# Side-chain swaps in a nanobody against thioredoxin

The target was thioredoxin from Saganbacteria: MHNYQSTKGISDLSVALKSGRPVVVKLGADWCPPCRQMKPILTELKQELDGKAVILDLDIEKNRDLAKQFKVTLIPTTIFYDKSGKVKSVKVGFLSKQQIKRELGL

The starting nanobody, numbered sequentially like the target, was: QVQLQESGGGLVQAGGSLRLSCAGSGRIISLHVAAWFRQAPGKEREFVSSIYQEFPIYVYRDSVKGRFTIARDNAANAVYLQMNSLKPEDTAVYYCAANEQRGALKYWGQGTQVTVSS

Predicted structure:
Amino acid sequence: MHNYQSTKGISDLSVALKSGRPVVVKLGADWCPPCRQMKPILTELKQELDGKAVILDLDIEKNRDLAKQFKVTLIPTTIFYDKSGKVKSVKVGFLSKQQIKRELGL
Amino acid sequence: QVQLQESGGGLVQAGGSLRLSCAGSGRIISLHVAAWFRQAPGKEREFVSSIYQEFPIYVYRDSVKGRFTIARDNAANAVYLQMNSLKPEDTAVYYCAANEQRGALKYWGQGTQVTVSS
Repeated sequence: MHNYQSTKGISDLSVALKSGRPVVVKLGADWCPPCRQMKPILTELKQELDGKAVILDLDIEKNRDLAKQFKVTLIPTTIFYDKSGKVKSVKVGFLSKQQIKRELGL
Repeated sequence: QVQLQESGGGLVQAGGSLRLSCAGSGRIISLHVAAWFRQAPGKEREFVSSIYQEFPIYVYRDSVKGRFTIARDNAANAVYLQMNSLKPEDTAVYYCAANEQRGALKYWGQGTQVTVSS
């Protein structure tokens, strides 16, 4: 018997990168207006892409190591990992749902 | 106590550039956040750009990203907004705002008018 493997419950990047699915990480902050505009988009994508991709909305102040790794100076910044856990692309600034899906090849 | 004063506004043709300045007064050793907002007639005040000292981190309204640059000069106790490739839609009163602590913006300037003619 094969069970559907949900991805919407994954919240840890290291777990996400081992999921075998593409991973989308948005670095932002609650005090960042365009970051707040992306929140409902990411919530919808978590539902739409359940089992197909992992979507993480991470606070930059709580994820300083990741911010340093990618030398982030502007938020929101969105990092796209392929299903093997390798960085595919990094996009700076607000992204619409359509732009995120396009980057995922959807 | 911080008092903020904007300058550098004016009339410019579309495609042109302006540099807004926001000078603080009083004893400011460091501001945690500084921001620019704008308000066109009959519209609500909208966020344009901000800079957060830690990191530092920059934020831009999407419609100005790549055209506007926020910068800070700690020695002059000043914040700047370099506005390039101006469009008529950028016409507004521009306000500087700041706080020495993280949180709601505490100090506001009086505003400077930017008018972009087509």

All structures and outcomes described here were computed, not measured, and real binding may differ.

1. In the Glu54Val/Arg102Tyr mutant, the predicted interaction was far weaker than in the starting design, which served as the reference. Binder Glu54 in CDR2 had formed a salt bridge with target Arg64, despite lying near the like charge of target Glu61. Arg102 in CDR3 had paired with that glutamate and rested against target Trp31. The mutant could not be placed reliably, so the loss of both charge pairs was only a plausible cause.

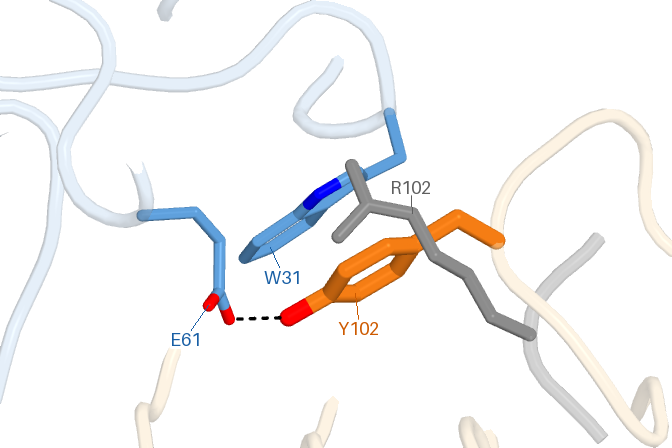
Arg102Tyr is shown with the old side chain in gray, the new one in orange, and target Trp31 and Glu61 in blue. Throughout, dashed lines are the polar contacts of just the one model drawn; some don't hold up in repeat predictions, and the text doesn't count them.

2. With Tyr52Pro/Phe55Arg, the complex was predicted to form much less readily. Both CDR2 rings had touched the target, Tyr52 at Trp31 and Phe55 at Glu61 and Arg64. No dependable binding geometry emerged for the mutant. Proline may have distorted the loop, and the new arginine may have been repelled by target Arg64.

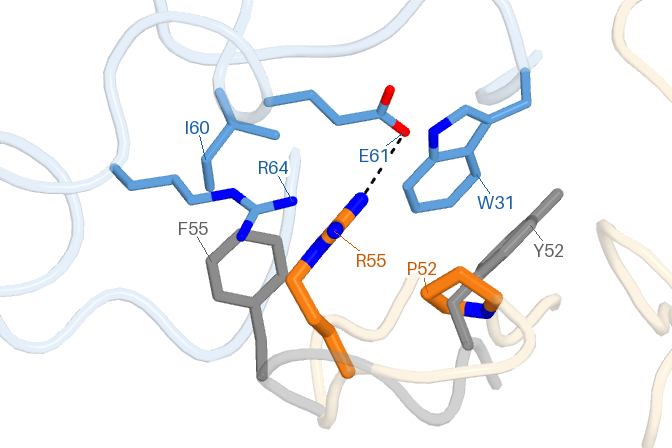
Tyr52Pro/Phe55Arg is shown with target Trp31, Ile60, Glu61 and Arg64.

3. Tyr58Pro/Arg102Phe was expected to strongly disfavor complex formation. The backbone of binder Tyr58 had been hydrogen-bonded to the backbones of target Thr73 and Ile75. Proline lacks an amide hydrogen and suits such pairing poorly, while phenylalanine could not replace the salt bridge from Arg102 to target Glu61. Both explanations were inferences, since the mutant's position on the target was uncertain.

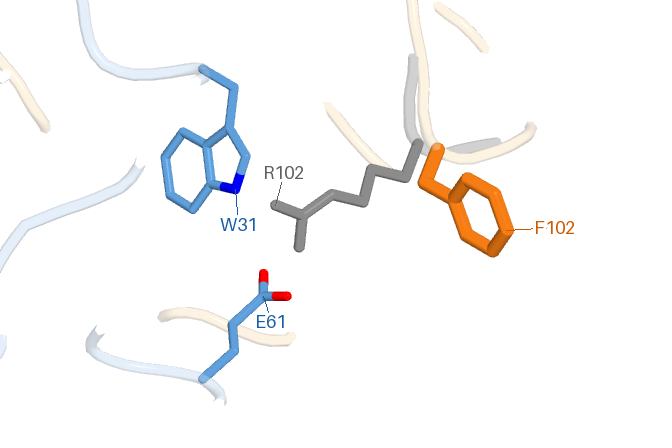
Arg102Phe is overlaid on the earlier design's pose, beside target Trp31 and Glu61.

4. According to the model, His32Arg/Tyr52Asn enhanced binding, and this mutant became the reference. His32 in CDR1 had made no lasting contact, whereas Arg32 formed a salt bridge with target Glu61. Asn52 stayed against target Trp31 and added a hydrogen bond to the same glutamate. Binder Val33 and Val59 also gained contact with Trp31, and Phe55 with target Ile60. Giving an acidic side chain both a positive charge and a hydrogen-bond donor probably helped, although neither swap was tested alone.

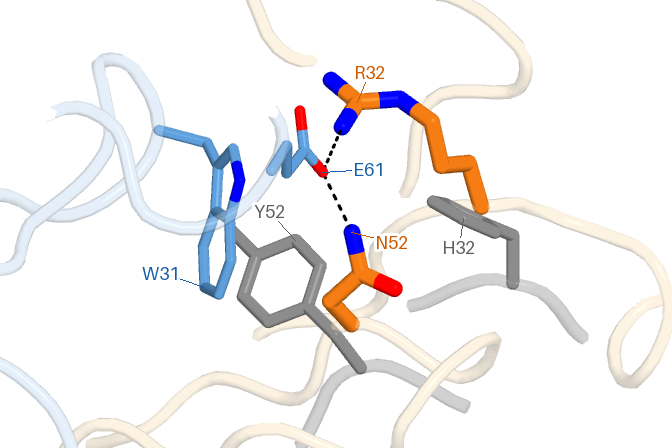
His32Arg/Tyr52Asn is shown with target Trp31 and Glu61.

5. The Val33Ala/Gly103Thr mutant was compared with the reference, and its predicted binding was judged worse. Ala33 in CDR1 still touched target Trp31, and Thr103 in CDR3 only grazed target Asp30, as glycine had. These direct contacts did not explain the decline. Elsewhere, binder Glu54 lost its salt bridge with target Arg64 and Phe55 left target Ile60, suggesting an indirect shift in CDR2.

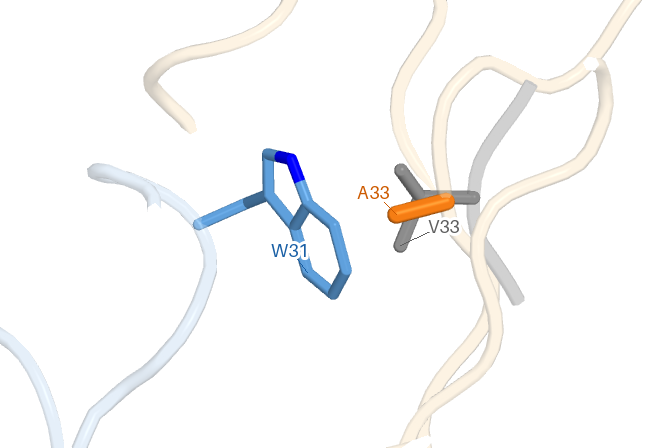
Val33Ala is shown beside target Trp31.

6. In the Ala104Asn/Leu105Tyr mutant, the modelled interaction was strengthened, and both swaps were carried forward. Neither CDR3 position had engaged the target consistently. Now Asn104 hydrogen-bonded to target Arg36, while Tyr105 lay against target Trp31 and hydrogen-bonded to its backbone. Tyrosine suits such a double role because it carries a hydroxyl on an aromatic ring. The backbone of binder Gly103 also bonded to target Asp30, and Phe55 exchanged target Glu61 for Ala67. Closer involvement of CDR3 probably accounted for the gain.

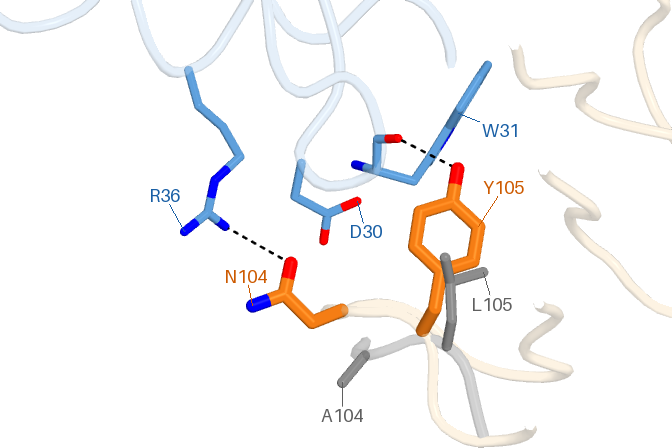
Ala104Asn/Leu105Tyr is shown with target Asp30, Trp31 and Arg36.

7. After Ile57Ser/Val59Met, the complex was expected to form far less readily. In CDR2, Ile57 had nestled among target Trp31, Ile60, Thr73 and Ile75, and Val59 among target Trp31, Cys32, Pro34 and Ile75. The mutant gave no trustworthy arrangement to inspect. Serine was probably too small and polar for this largely hydrophobic surface, and methionine may have been too long for the space valine had filled.

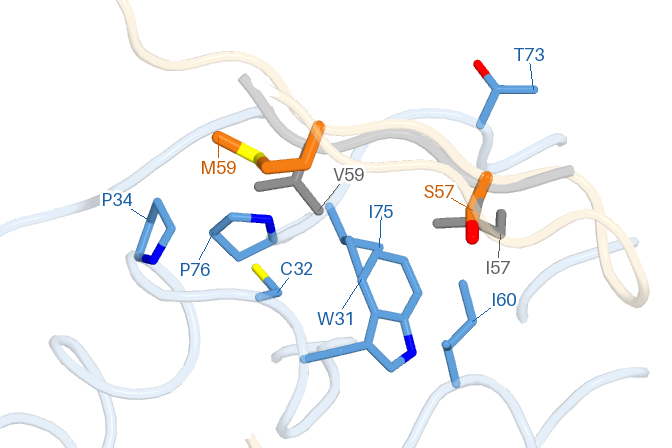
Ile57Ser/Val59Met is shown with target Trp31, Cys32, Pro34, Ile60, Thr73 and Ile75.

8. Arg32Leu/Val33Ile was predicted to heavily disfavor complex formation. Leu32 gave up the salt bridge with target Glu61 and found no stable partner, while Ile33 kept valine's contact with target Trp31. In CDR3, Arg102 and Gly103 both lost their bonds to target Asp30. Removing a positive charge from this acidic region was a likely cause, although the extra bulk at position 33 could have contributed.

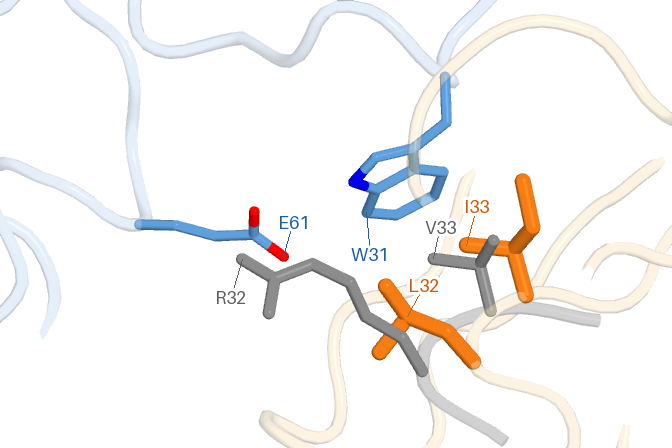
Arg32Leu/Val33Ile is shown with target Trp31 and Glu61.

9. The model indicated that Tyr58Arg/Tyr105Met diminished binding. Arg58 preserved the backbone hydrogen bonds to target Thr73 and Ile75 but lacked tyrosine's packing against Thr73. Met105 retained neither the packing nor the hydrogen bond at target Trp31, and binder Phe55 moved off target Ala67. Either missing ring could have mattered, and intact backbone pairing did not prevent the decline.

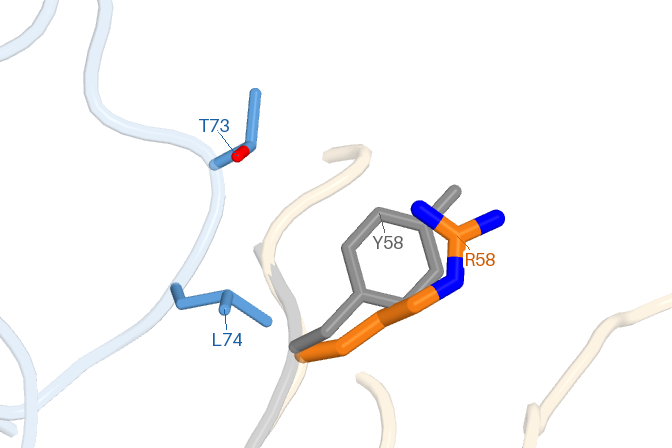
Tyr58Arg is shown beside target Thr73 and Leu74.

10. Set against the reference, Val33Trp/Ile51Leu was judged far worse in predicted binding. Binder Trp33 still touched target Trp31, while Leu51 in CDR2 lost the faint contact isoleucine had made there. Binder Ser50 also parted from Trp31, Phe55 from target Ala67, and Arg102 from its salt bridge with target Asp59. The large indole at position 33 may have crowded its neighbors out of place.

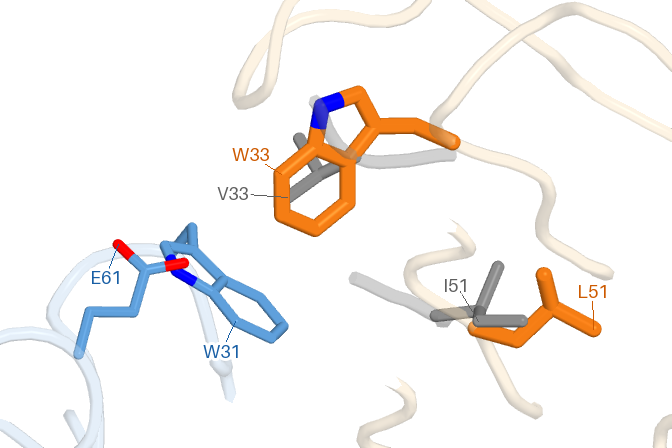
Val33Trp/Ile51Leu is shown with target Trp31 and Glu61.

11. In the Asn52Val/Tyr58Arg mutant, the computed interaction was weakened. Val52 remained against target Trp31, but its nonpolar side chain could not hydrogen-bond to target Glu61. Arg58 again kept the backbone pairing without packing against target Thr73. Binder Glu100 gained contact with Trp31 as Ile57 lost it, and Arg102 lost its salt bridges with target Asp30 and Asp59. The cost could not be assigned to one swap.

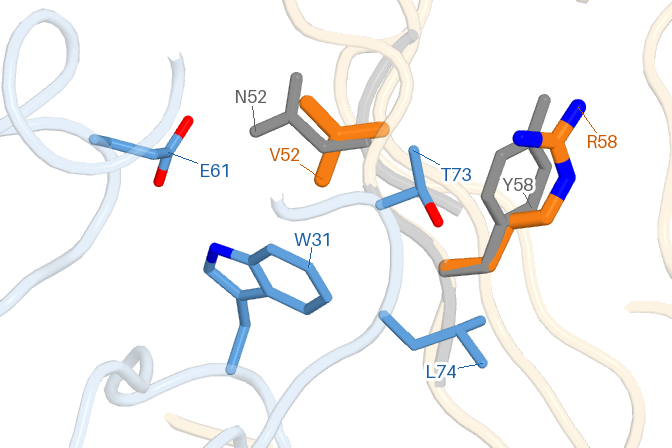
Asn52Val/Tyr58Arg is shown with target Trp31, Glu61, Thr73 and Leu74.

12. With Ile57Phe/Tyr105Arg, the modelled complex formed less readily. Phe57 still touched target Trp31 and Ile60, but reached Glu61 and Ala67 in place of Thr73 and Ile75. Arg105 made no persistent contact where tyrosine had held target Trp31. Binder Arg32 also lost its salt bridge with target Glu61, and Phe55 shifted from target Ile60 to Glu61. The larger ring at 57 may have disturbed the site, compounding the loss of Tyr105.

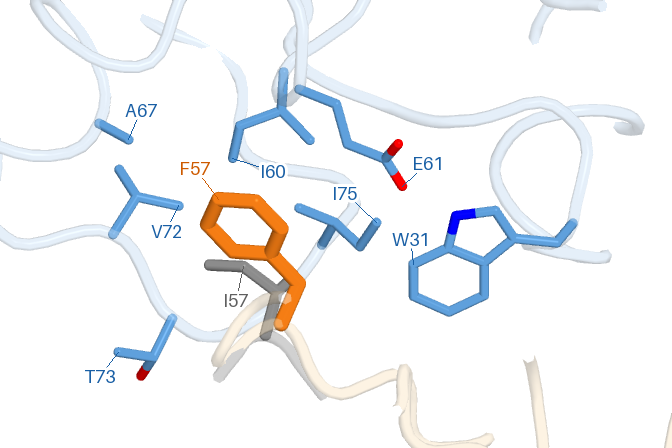
Ile57Phe is shown with target Trp31, Ile60, Glu61, Ala67, Thr73 and Ile75.

13. Val33Ala/Glu54Lys was predicted to favor complex formation, and the mutant became the reference. Ala33 kept contact with target Trp31. Glu54 had by now only brushed target Arg64, and Lys54 had no regular partner. Binder Arg32, however, gained packing against Trp31 and a salt bridge with target Asp59. Phe55 returned to target Glu61 from Ile60 and Ala67, and Ile57 left target Thr73. Lysine may have suited the nearby acidic surface better than glutamate. Because Val33Ala had also appeared in the poorer mutant 5, any benefit from it probably depended on its surroundings.

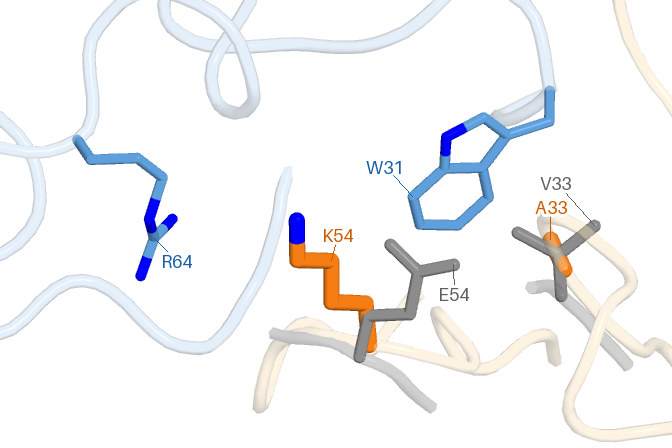
Val33Ala/Glu54Lys is shown with target Trp31 and Arg64.

14. By the model's account, Phe55Tyr/Gln101Leu had little or no effect on binding, and the reference was retained. Tyr55 lay against target Glu61 and Arg64 just as phenylalanine had, so the added hydroxyl appeared to be tolerated. Gln101 in CDR3 had made only marginal contact with target Asp30, and its absence with Leu101 seemed to cost little.

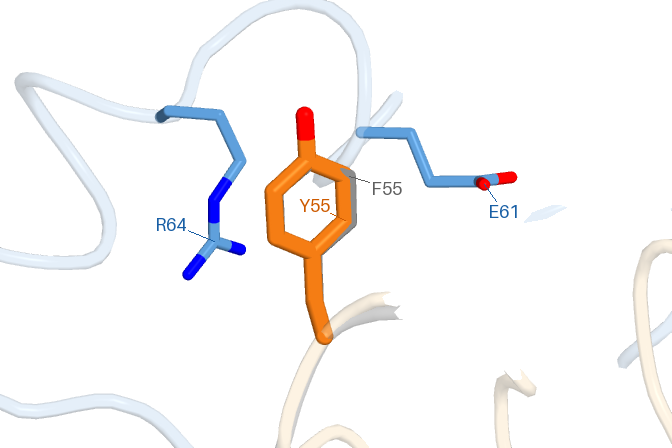
Phe55Tyr is shown beside target Glu61 and Arg64.

15. When Arg32Lys/Ile57Ser was weighed against the reference, its predicted binding was far worse. Arg32 had formed salt bridges with target Asp30, Asp59 and Glu61 while leaning on Trp31, and Ile57 had touched target Trp31, Ile60 and Ile75. The new contacts could not be established. Lysine kept the charge but lacked arginine's broad, flat guanidinium group. Still, Ile57Ser had also accompanied the steep decline in mutant 7, so the effect of lysine itself remained unknown.

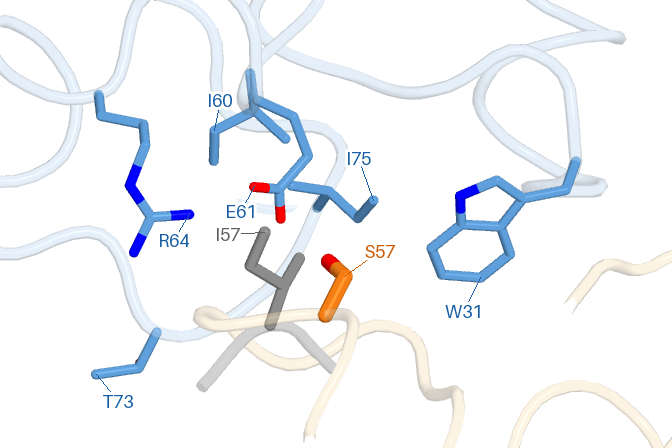
Ile57Ser is shown with target Trp31, Ile60, Thr73 and Ile75.

16. In the Ile57Leu/Tyr105Ile mutant, the predicted interaction was weakened. Leu57 kept target Trp31 and Ile60 but touched Thr73 instead of Ile75. Ile105 reproduced neither of tyrosine's interactions with target Trp31. Binder Asn99 also left that tryptophan, and Arg32 lost its salt bridge with target Asp59. Both replacements were hydrophobic, which suggested that shape or hydrogen bonding mattered as well.

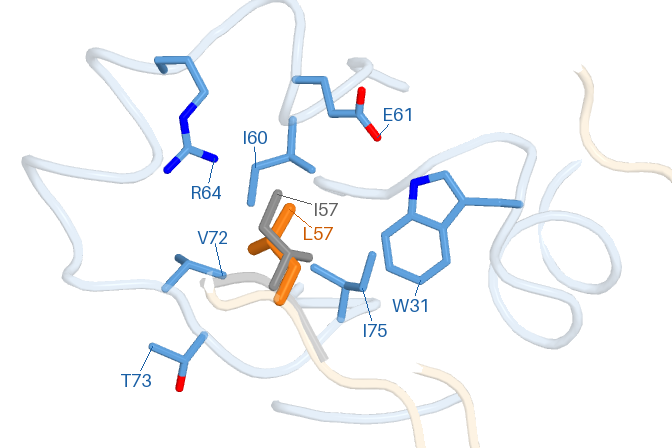
Ile57Leu is shown with target Trp31, Ile60, Val72, Thr73 and Ile75.

17. Tyr58Thr/Tyr105Ala was expected to strongly disfavor complex formation. Thr58 maintained the backbone pairing and traded packing against target Thr73 for another hydrogen bond to its backbone. Ala105 no longer reached target Trp31, and binder Asn99 lost contact there too. Every mutant that replaced Tyr105 had now fared worse, pointing to a useful role for it, although each carried a second swap.

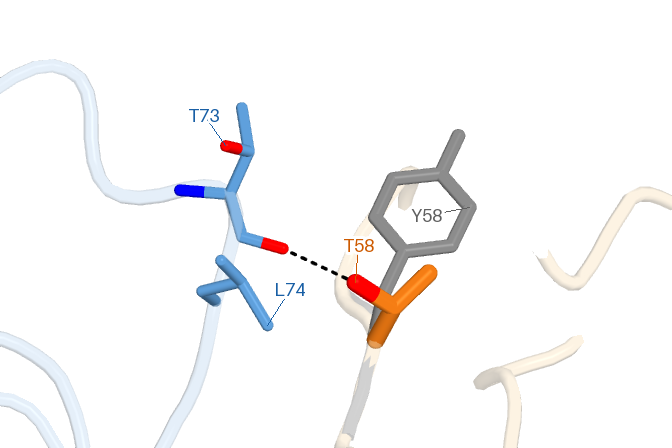
Tyr58Thr is shown beside target Thr73 and Leu74.

18. After Arg32Asp/Tyr58Ser, the complex was computed to form much less readily. Asp32 held none of arginine's contacts, and its negative charge was probably repelled by target Asp30, Asp59 and Glu61. Ser58 kept the backbone hydrogen bonds but not the packing against target Thr73. Binder Tyr105 also lost its packing against target Trp31, so the disturbance appeared to extend into CDR3.

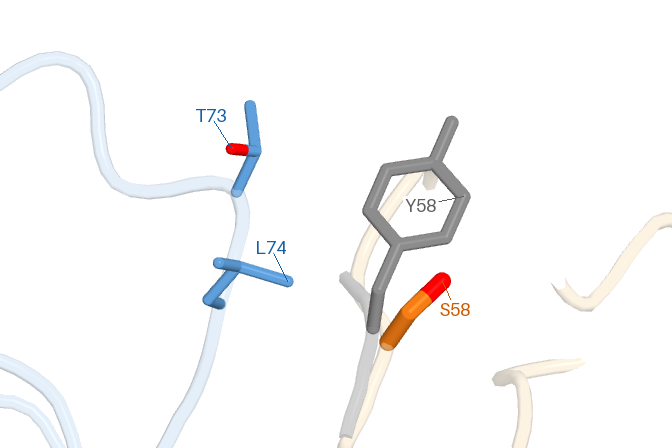
Tyr58Ser is shown beside target Thr73 and Leu74.

The best design was mutant 13, which carried His32Arg/Val33Ala/Tyr52Asn/Glu54Lys/Ala104Asn/Leu105Tyr. It was predicted to bind far better than the starting nanobody, and its interface was modelled with confidence.

Its sequence was: QVQLQESGGGLVQAGGSLRLSCAGSGRIISLRAAAWFRQAPGKEREFVSSINQKFPIYVYRDSVKGRFTIARDNAANAVYLQMNSLKPEDTAVYYCAANEQRGNYKYWGQGTQVTVSS

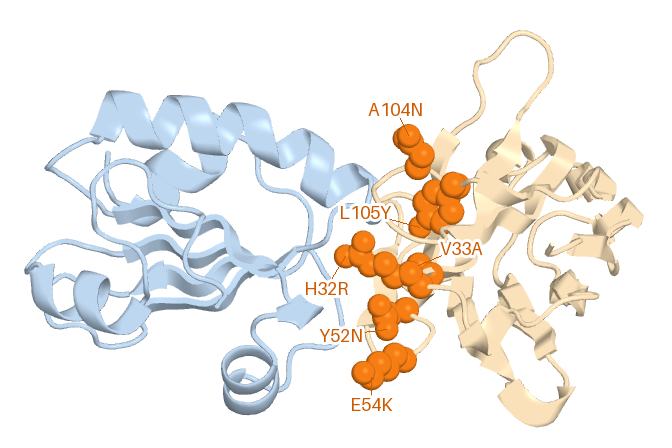
The whole final complex is shown with the target in pale blue, the binder in pale orange, and side chains that differ from the start as orange spheres.

Overall, the predictions favored a binder that surrounded target Trp31 and complemented the nearby acidic residues Asp30, Asp59 and Glu61. Arginine at binder position 32 did both, supported by a small hydrogen-bond donor, Asn52. Tyrosine at 105 supplied a ring against Trp31 and a hydrogen bond to its backbone, while position 33 fared best with alanine or valine. Lys54 and Asn104 arrived in improved mutants but had no steady contacts in the final complex, leaving their own contributions uncertain.

The predictions also favored keeping the original CDR2 core. Binder Ile57 and Val59 fitted compact, branched side chains against target Trp31 and Ile75, and Tyr58 combined backbone pairing with packing against target Thr73. Position 55 accepted phenylalanine or tyrosine. Framework Phe47 covered target Pro33 and Pro34, and Tyr60 met target Leu74, though neither was varied.

Since all swaps came in pairs, the changes to avoid were inferred from combined effects. The predictions argued against a nonpolar or acidic residue at binder position 32, added bulk at 33, proline at 52 or 58, altered size or shape at 57 and 59, and removal of the tyrosine at 58 or 105.